Side-chain swaps in a minibinder against a MarR family regulator

The target is a bacterial DNA-binding transcriptional regulator of the MarR family.

Target sequence: MRIYAKYPMYNMDDNEQVERETPTTVSDNVLISLRRIIQAIDLHSRQLVRQHGITTPQLIILKQIHDNQPITVSKVAKQISLKQATVTDILNRLEKKGLVQREKDTGDRRQVLVKETDAGKRLLDAAPSPLQETFLNKFENLEEWQKHMILSSLQLLGTLMTDDAVVTAAPILSTGILTETIENGSLGGKF

Starting sequence of the 65-residue minibinder: MDAQDEIFELIEKIEADPDSPEAQVMALLVGAFYALFFNDENDPDDTPRRKRLKKAAKKVYDRYI

Here is the predicted structure of the unmutated complex.
């Protein structure tokens, strides 16, 4: 009893089977896997918004502030590896939600320090959605070789999408966010 | 040019040739950006431009992701 489901393409005429030659390539499966990862991120982020009223980047930045406050905007951006303009937008939204507040640095009045509010602390204490924690628990239970295999695969994929993108399909990626990094004369966006 | 302008440009390129392999790759970027930054559907502080971008990005997400 060797093969029960050789081709799930059941009910097809011979002509349609030829027209639907459908072995997915390895690259097709990489794209499918990336779509599944994006869907999982979206599901987790929607549950976080529904349950706690903040997005995933907002929660990450709020946690960073909680752990390091009082802290400058530029230091938050460096620690999270996001562009300062992106962090500033997120902080504006957190401040409007009453979760953080800005203060001028007493030592350097041109610098702005960020601190959590009591509401920000209560939100963090309420333990936002466990989905991210569930993933981390599952990941930490993997064998070390599995953890490194995942990391190495993602690092290699990122390299392929950045370097080869200039020549083929990935020029589309470099005309976006990566082009902004290059035009600024800095590759300091460690992403 | 800001990140929102870049996402608008990607969406325009996708719509210009939606069945191309290039559109599928651009849609991964738009979809990832949407999943991280734009799934807070009813933020009262959204500008009209940001609301328009969220709607456009959601269409790409729903079609390709």
């Amino acid at each position: 009893m060797r093969i029960y489901a050789k081709y799930p393409m059941y009910n097809m005429d011979d002509n349609e089977q030829v027209e639907r030659e459908t072995p997915t390539t390895v690259s097709d499966n990489v794209l499918i896997s990336l779509r599944r990862i994006i869907q999982a991120i979206d599901l987790h982020s929607r549950q976080l918004v529904r349950q706690h009223g903040i997005t995933t980047p907002q929660l990450i930045i709020l946690k960073q502030i909680h752990d390091n406050q009082p802290i400058t905007v530029s230091k938050v951006a460096k620690q999270i590896s996001l562009k300062q303009a992106t962090v500033t937008d997120i902080l504006n939204r957190l401040e409007k939600k009453g979760l953080v507040q800005r203060e001028k640095d007493t030592g350097d009045r041109r610098q702005v320090l960020v601190k959590e509010t009591d509401a920000g602390k209560r939100l963090l204490d309420a333990a936002p959605s466990p989905l991210q924690e569930t993933f981390l628990n599952k990941f930490e239970n993997l064998e070390e070789w599995q953890k490194h295999m995942i990391l190495s695969s993602l690092q290699l994929l990122g390299t392929l999408m950045t370097d080869d993108a200039v020549v083929t399909a990935a020029p589309i990626l470099s005309t976006g966010i990566l082009t902004e990094t290059i035009e600024n004369g800095s590759l300091g966006g460690k992403f | 040019m800001d990140a929102q302008d870049e996402i608008f440009e990607l969406i325009e390129k996708i719509e210009a040739d939606p069945d191309s392999p290039e559109a599928q790759v651009m849609a991964l970027l738009v979809g990832a950006f949407y999943a991280l930054f734009f799934n807070d559907e009813n933020d009262p502080d959204d500008t009209p431009r940001r609301k328009r971008l969220k709607k456009a990005a959601k269409k790409v997400y729903d079609r390709y992701i």

All structures and effects described here are computed predictions, and none has been confirmed by experiment.

Introduce Tyr61Asn into the starting binder and what you get is a steep decline in predicted binding. Tyr61, in helix 3, lies against the target's Ile38 and Asp42 and forms a hydrogen bond with Asp42. With asparagine there, the binder cannot be placed reliably on the target. The short amide probably lacks both the reach and the broad face of the ring, and tyrosine stays.

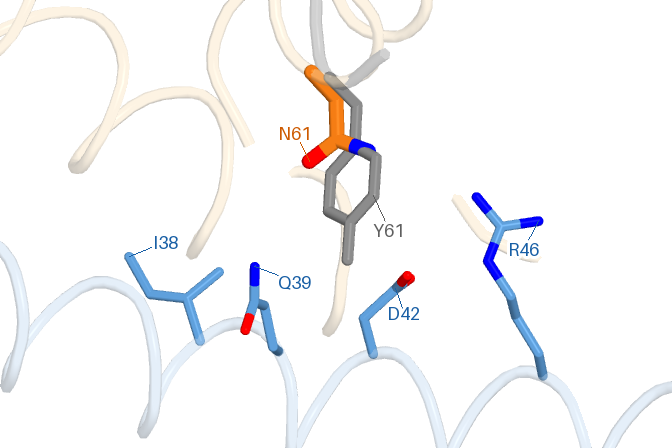
Tyr61Asn, with the old side chain in gray, the new one in orange and target residues Ile38, Gln39, Asp42 and Arg46 in blue. These views use one predicted model apiece and draw its polar contacts as dashes; a bond that most other predictions lack is treated as absent in the text.

Engineered into the starting design, the Arg50Glu swap leaves predicted binding about the same. Arg50, in helix 3, rests against the target's Arg93, bringing like charges together. Glutamate makes a salt bridge there instead, but the binder shifts and its Lys54 ends up near Arg93. One repulsion may simply have replaced another, and the swap is not kept.

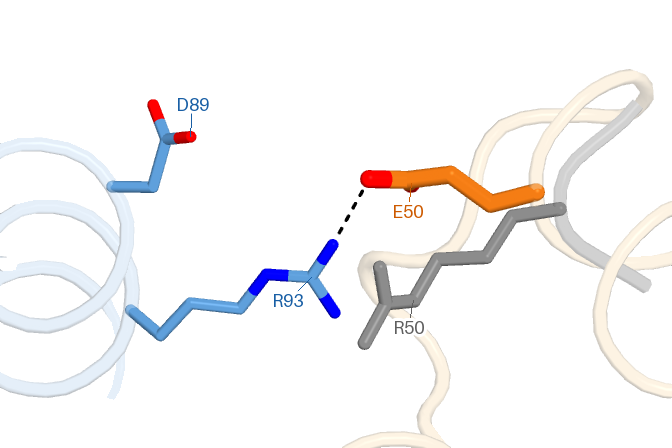
Arg50Glu beside target residues Asp89 and Arg93.

Swapping in Leu29Phe is expected to make the design a stronger binder. Leucine at this helix 2 position only grazes the target's Leu173, whereas phenylalanine settles against Met161, Val167 and Leu173. The binder's Glu6 also gains contact with target Pro171. The larger aromatic side chain seems to reach a hydrophobic patch that leucine leaves mostly uncovered, and this variant becomes the best design so far.

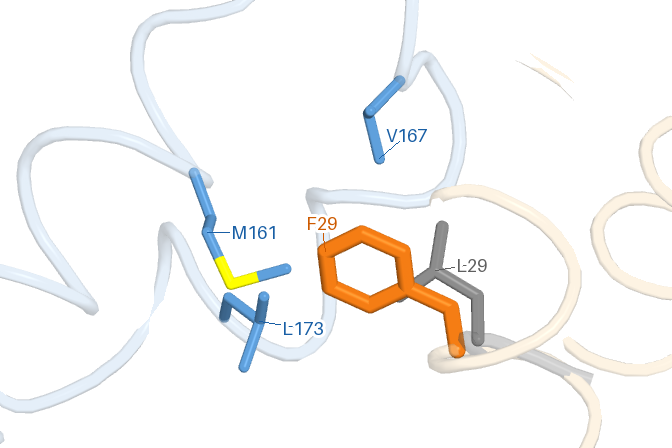
Leu29Phe with target residues Met161, Val167 and Leu173.

Given Ala3Glu, the model expects improved binding. Ala3, near the beginning of helix 1, has no lasting contact with the target. Glutamate lies along target Lys83 and forms hydrogen bonds with its backbone and with target Thr86. In addition, the backbone of binder Met1 bonds to Lys83 and binder Phe37 meets target Leu82, while binder Asp40 leaves target Val49. The carboxylate, a good hydrogen bond acceptor, probably anchors this end of the helix. Glu3 is carried forward with Phe29.

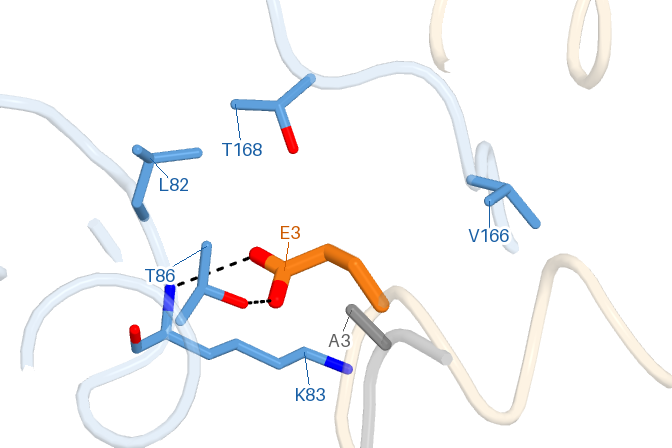
Ala3Glu near target residues Leu82, Lys83 and Thr86, with the old binder laid onto the new pose.

Following Tyr61Asn in this new background, the target is predicted to be bound far worse than by the best design so far. Asn61 holds neither of the tyrosine's target partners, Ile38 and Asp42. The losses also spread: binder Met1 and Tyr34 give up their hydrogen bonds to target Lys83 and Arg46, and binder Ile65 no longer packs against target Gln39. This suggests that Tyr61 helps seat the whole binder, and it is retained.

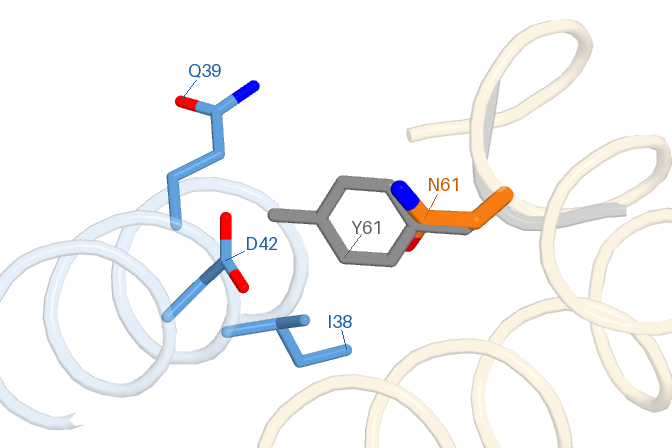
Tyr61Asn with target residues Ile38, Gln39 and Asp42.

For Asp19Val, the predicted outcome is essentially no change in affinity. Position 19 sits in a binder loop, where neither aspartate nor valine keeps in touch with the target. That probably explains why trading a charge for a hydrophobic group matters so little. The swap is left out.

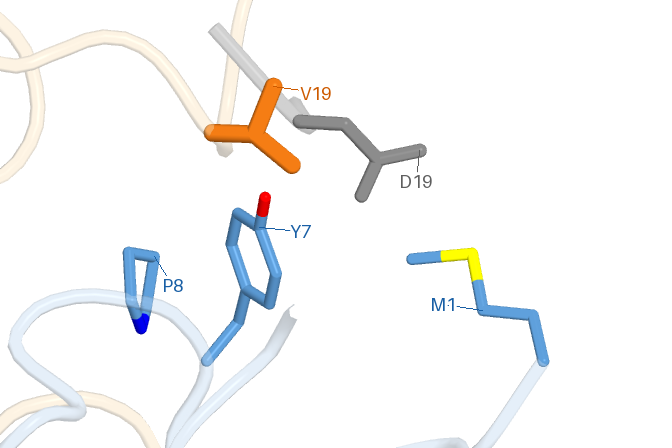
Asp19Val with the target's Met1, Tyr7 and Pro8.

Introduce Ala35His and the result is a sharp fall in predicted binding. Ala35, in helix 2, fits against target Ile41 and Asp42, and its backbone forms a hydrogen bond with target Ser45. The histidine variant yields no dependable bound structure. Where the chains approach this closely, there is probably room for a methyl group but not an imidazole ring, so alanine stays.

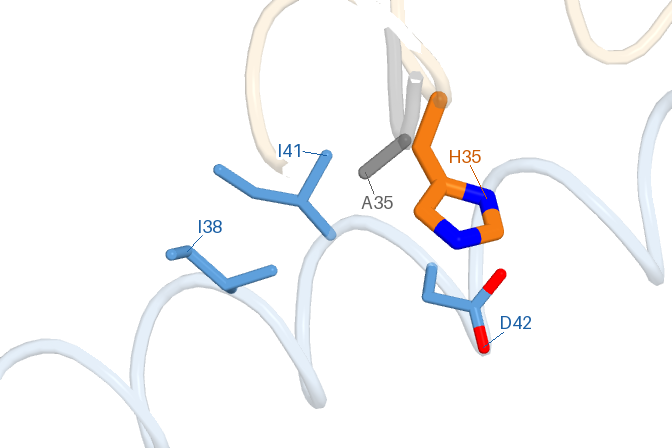
Ala35His with target residues Ile38, Ile41 and Asp42.

Built into the best design so far, Leu36Asn/Ile65Phe greatly loosens modelled binding. Leu36, in helix 2, contacts target Ile41, while the binder's last residue, Ile65, lies against target Ile38 and Gln39 and bonds to Gln39 through its backbone. The variant has no convincing placement on the target. A polar amide may suit Ile41 poorly, or the ring may crowd the chain end, but neither swap is tested alone. Both are dropped.

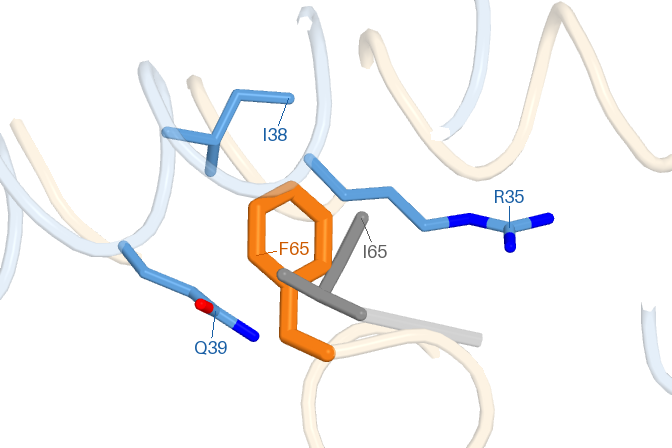
Ile65Phe near target residues Arg35, Ile38 and Gln39, with the variant laid onto the earlier design's pose.

Swapping in Tyr61Gln leaves a weaker binder in the prediction. Glutamine only brushes target Asp42 and does not replace the packing against Ile38. Binder Tyr34 again loses its bond to target Arg46, and binder Ile65 its packing against target Gln39. Although longer than asparagine, glutamine apparently cannot stand in for the aromatic ring either, and Tyr61 remains.

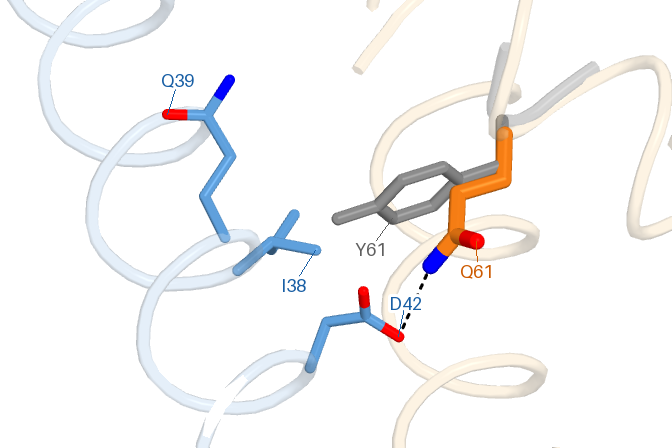
Tyr61Gln with target residues Ile38, Gln39 and Asp42.

Given Leu28Tyr, the model expects diminished binding. Leu28, in helix 2, sits against target Leu34 and Ile38. Tyrosine keeps these partners and adds the target's Leu31, Arg35 and Met161, but binder Ala32, a turn along the helix, loses touch with Ile38. The bulky ring may prop the helices apart, so that touching more residues gives a poorer fit. Leucine is kept.

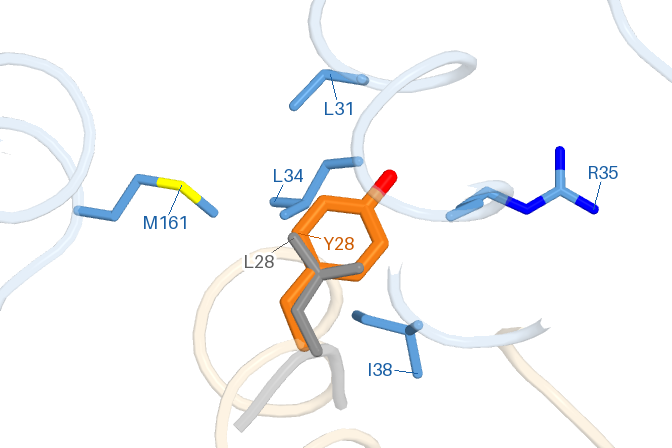
Leu28Tyr with target residues Leu31, Leu34, Arg35, Ile38 and Met161.

Following Asn39Val, the target is predicted to be bound better than by the best design so far. Asn39, in the loop after helix 2, forms hydrogen bonds with the side chain and backbone of target Asp42 and rests against Ser45 and Arg46. Valine keeps the packing and gives up the bonds, while binder Glu3 gains contact with target Pro171. The contacts do not readily explain the gain, though the amide's bonds may not repay the cost of shedding its water. Val39 is carried forward.

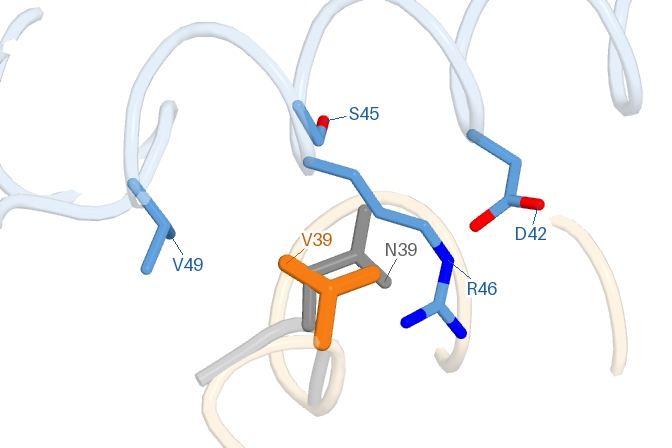
Asn39Val with target residues Asp42, Ser45, Arg46 and Val49.

For Phe29Tyr, the prediction is about the same affinity. In the current design, Phe29 touches target Met161, Val167, Ala170 and Leu173. Tyrosine keeps only Met161 and adds a hydrogen bond to its backbone, while binder Glu3 loses target Pro171. The new bond may roughly offset the lost hydrophobic contact, and phenylalanine stays.

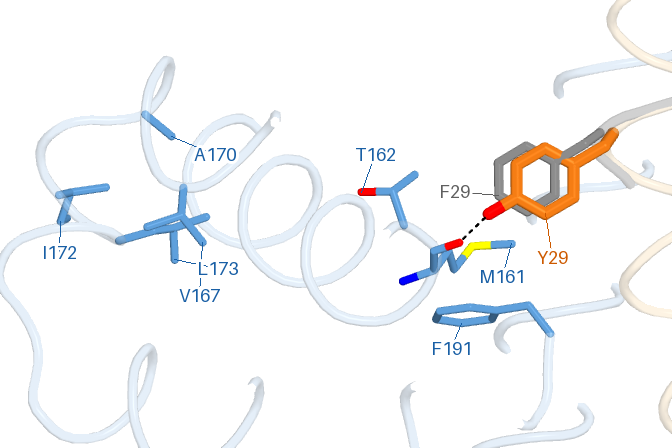
Phe29Tyr among target residues including Met161, Val167, Ala170 and Leu173.

Introduce Asp2Leu and predicted binding declines. Asp2, just ahead of helix 1, merely skims target Lys83, Ala85 and Thr86, and leucine skims only Thr86. The larger change is next door, where binder Glu3 loses its hydrogen bonds to Lys83 and Thr86 and its contact with target Pro171. Aspartate often stabilizes the beginning of a helix, so it may help position Glu3. The swap is not kept.

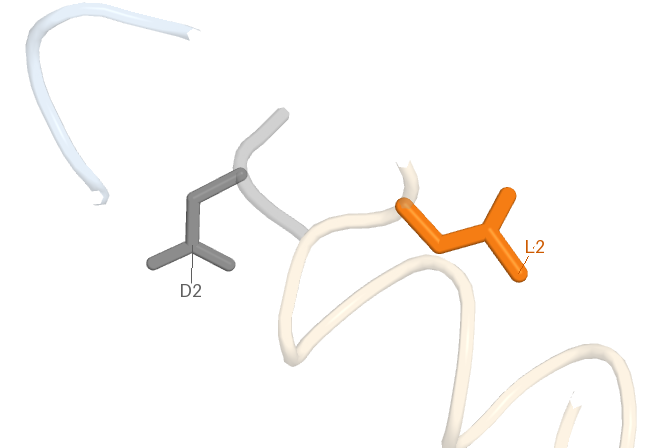
Asp2Leu, with the old binder laid onto the new pose and no target residue near enough to be drawn.

Engineered into the best design so far, Phe29Asp/Val39Gly loosens predicted binding severely. The swaps remove the ring that covers the target patch around Met161 and the side chain that rests against target Ser45 and Arg46, and no reliable complex emerges. Placing a charge against a hydrophobic surface is a plausible cause, but this variant alone cannot separate the two effects. Neither swap is adopted.

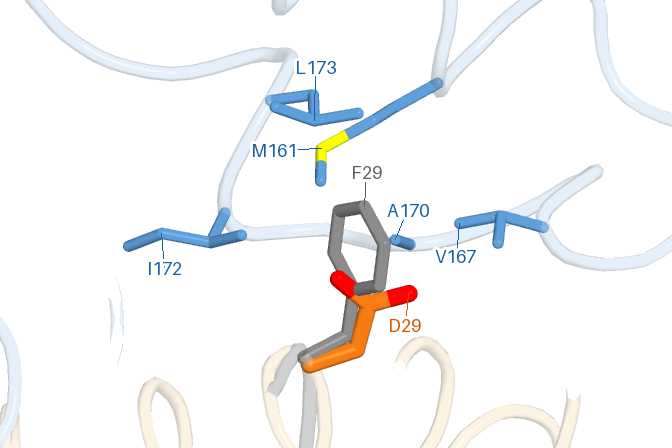
Phe29Asp near target residues Met161, Val167, Ala170, Ile172 and Leu173, with the variant laid onto the earlier design's pose.

Swapping in Met26Asn/Arg50Asp is expected to give a stronger binder. In helix 2, Met26 touches target Val166, whereas asparagine has no regular partner. Arg50 forms a salt bridge with target Asp89 but presses against the like-charged Arg93. Aspartate bridges to Arg93 instead, and binder Asp45 also comes to rest against that arginine. Binder Glu3 and Asp40 lose contact with target Pro171 and Thr55, respectively.

Better charge matching is a tempting explanation, but neither swap is tested alone, and Arg50Glu made a similar bridge in the starting design without a predicted gain. The shorter side chain, the different background or Asn26 could each account for the difference. Both swaps are carried forward.

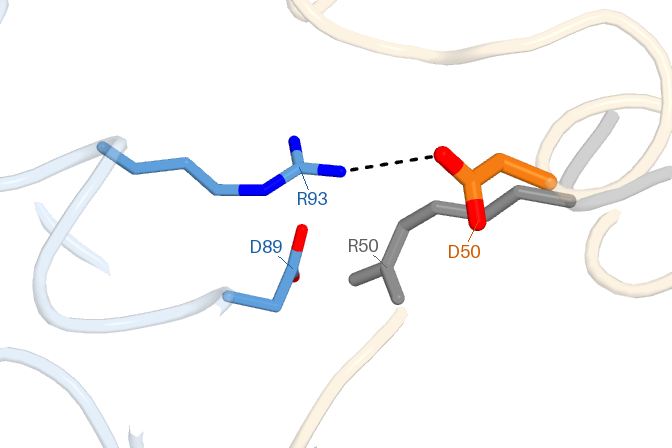
Arg50Asp beside target residues Asp89 and Arg93.

Given Leu10Asn, the model expects binding to be largely unaltered. Leu10, in helix 1, makes only glancing contact with target Val166, and asparagine makes none that persists. There appears to be little to lose at this edge of the interface, and the design keeps its leucine.

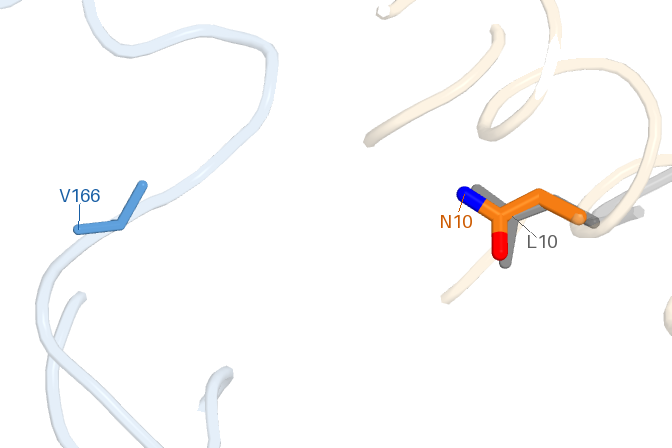
Leu10Asn with target residue Val166.

Following Val39Gly alone, the target is predicted to be bound about as well as by the best design so far. Valine's packing against target Ser45 and Arg46 gives way to faint contact with these residues and Val49, while binder Glu41 gains a salt bridge to Arg46 that may compensate. Valine stays, though its side chain seems dispensable. This points to Phe29Asp as the likelier cause of the loss with Phe29Asp/Val39Gly, although the backgrounds differ.

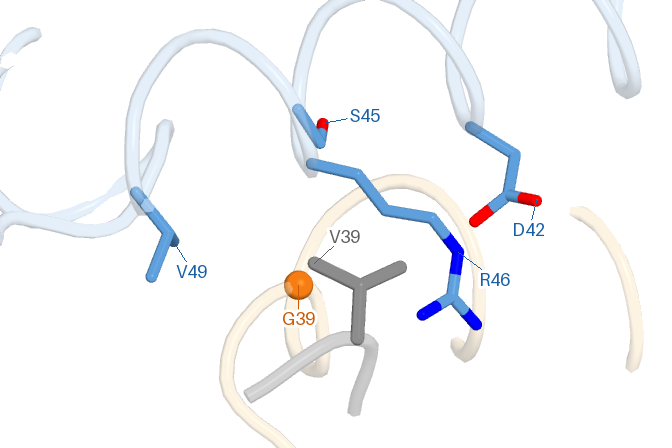
Val39Gly with target residues Asp42, Ser45, Arg46 and Val49.

The best design overall carries Ala3Glu/Met26Asn/Leu29Phe/Asn39Val/Arg50Asp. It is predicted to bind far better than the starting design, and its interface is modelled with confidence.

Final sequence: MDEQDEIFELIEKIEADPDSPEAQVNALFVGAFYALFFVDENDPDDTPRDKRLKKAAKKVYDRYI

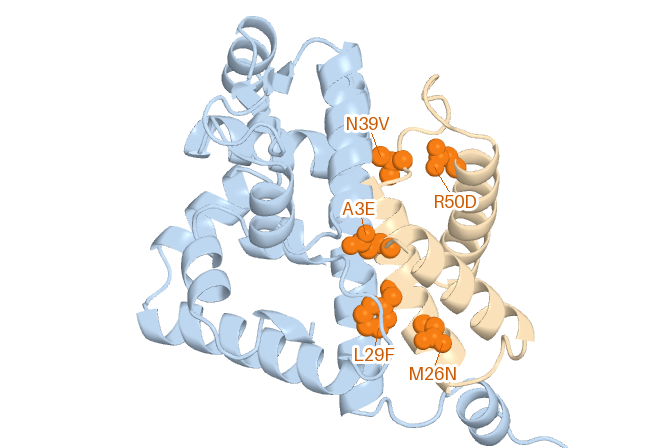
The final complex, with the target in pale blue, the binder in pale orange and the side chains that differ from the start as orange spheres.

The predictions favor a binder that fits closely along the target helix bearing Leu34, Ile38, Ile41 and Asp42. On the binder, this calls for a medium-sized hydrophobic residue at 28, a small alanine at 35 and a tyrosine at 61 that both packs and hydrogen bonds, supported by the nonpolar Ala32, Leu36 and Ile65. An aromatic ring at binder position 29 suits the patch around target Met161, and glutamate at 3, with Asp2 beside it, suits the target's Lys83 backbone and Thr86. The binder's Asp43, Asp45, Asp46 and Asp50 offer negative charge to target Arg93 and Lys96, though a separate benefit from Asp50 is not established. At binder position 39, valine is favored over asparagine, and glycine does about as well as valine.

The same predictions argue against bulky rings at binder positions 28 and 35, amide side chains at 61, leucine at 2 and the Leu36Asn/Ile65Phe pair, and probably against a negative charge at 29.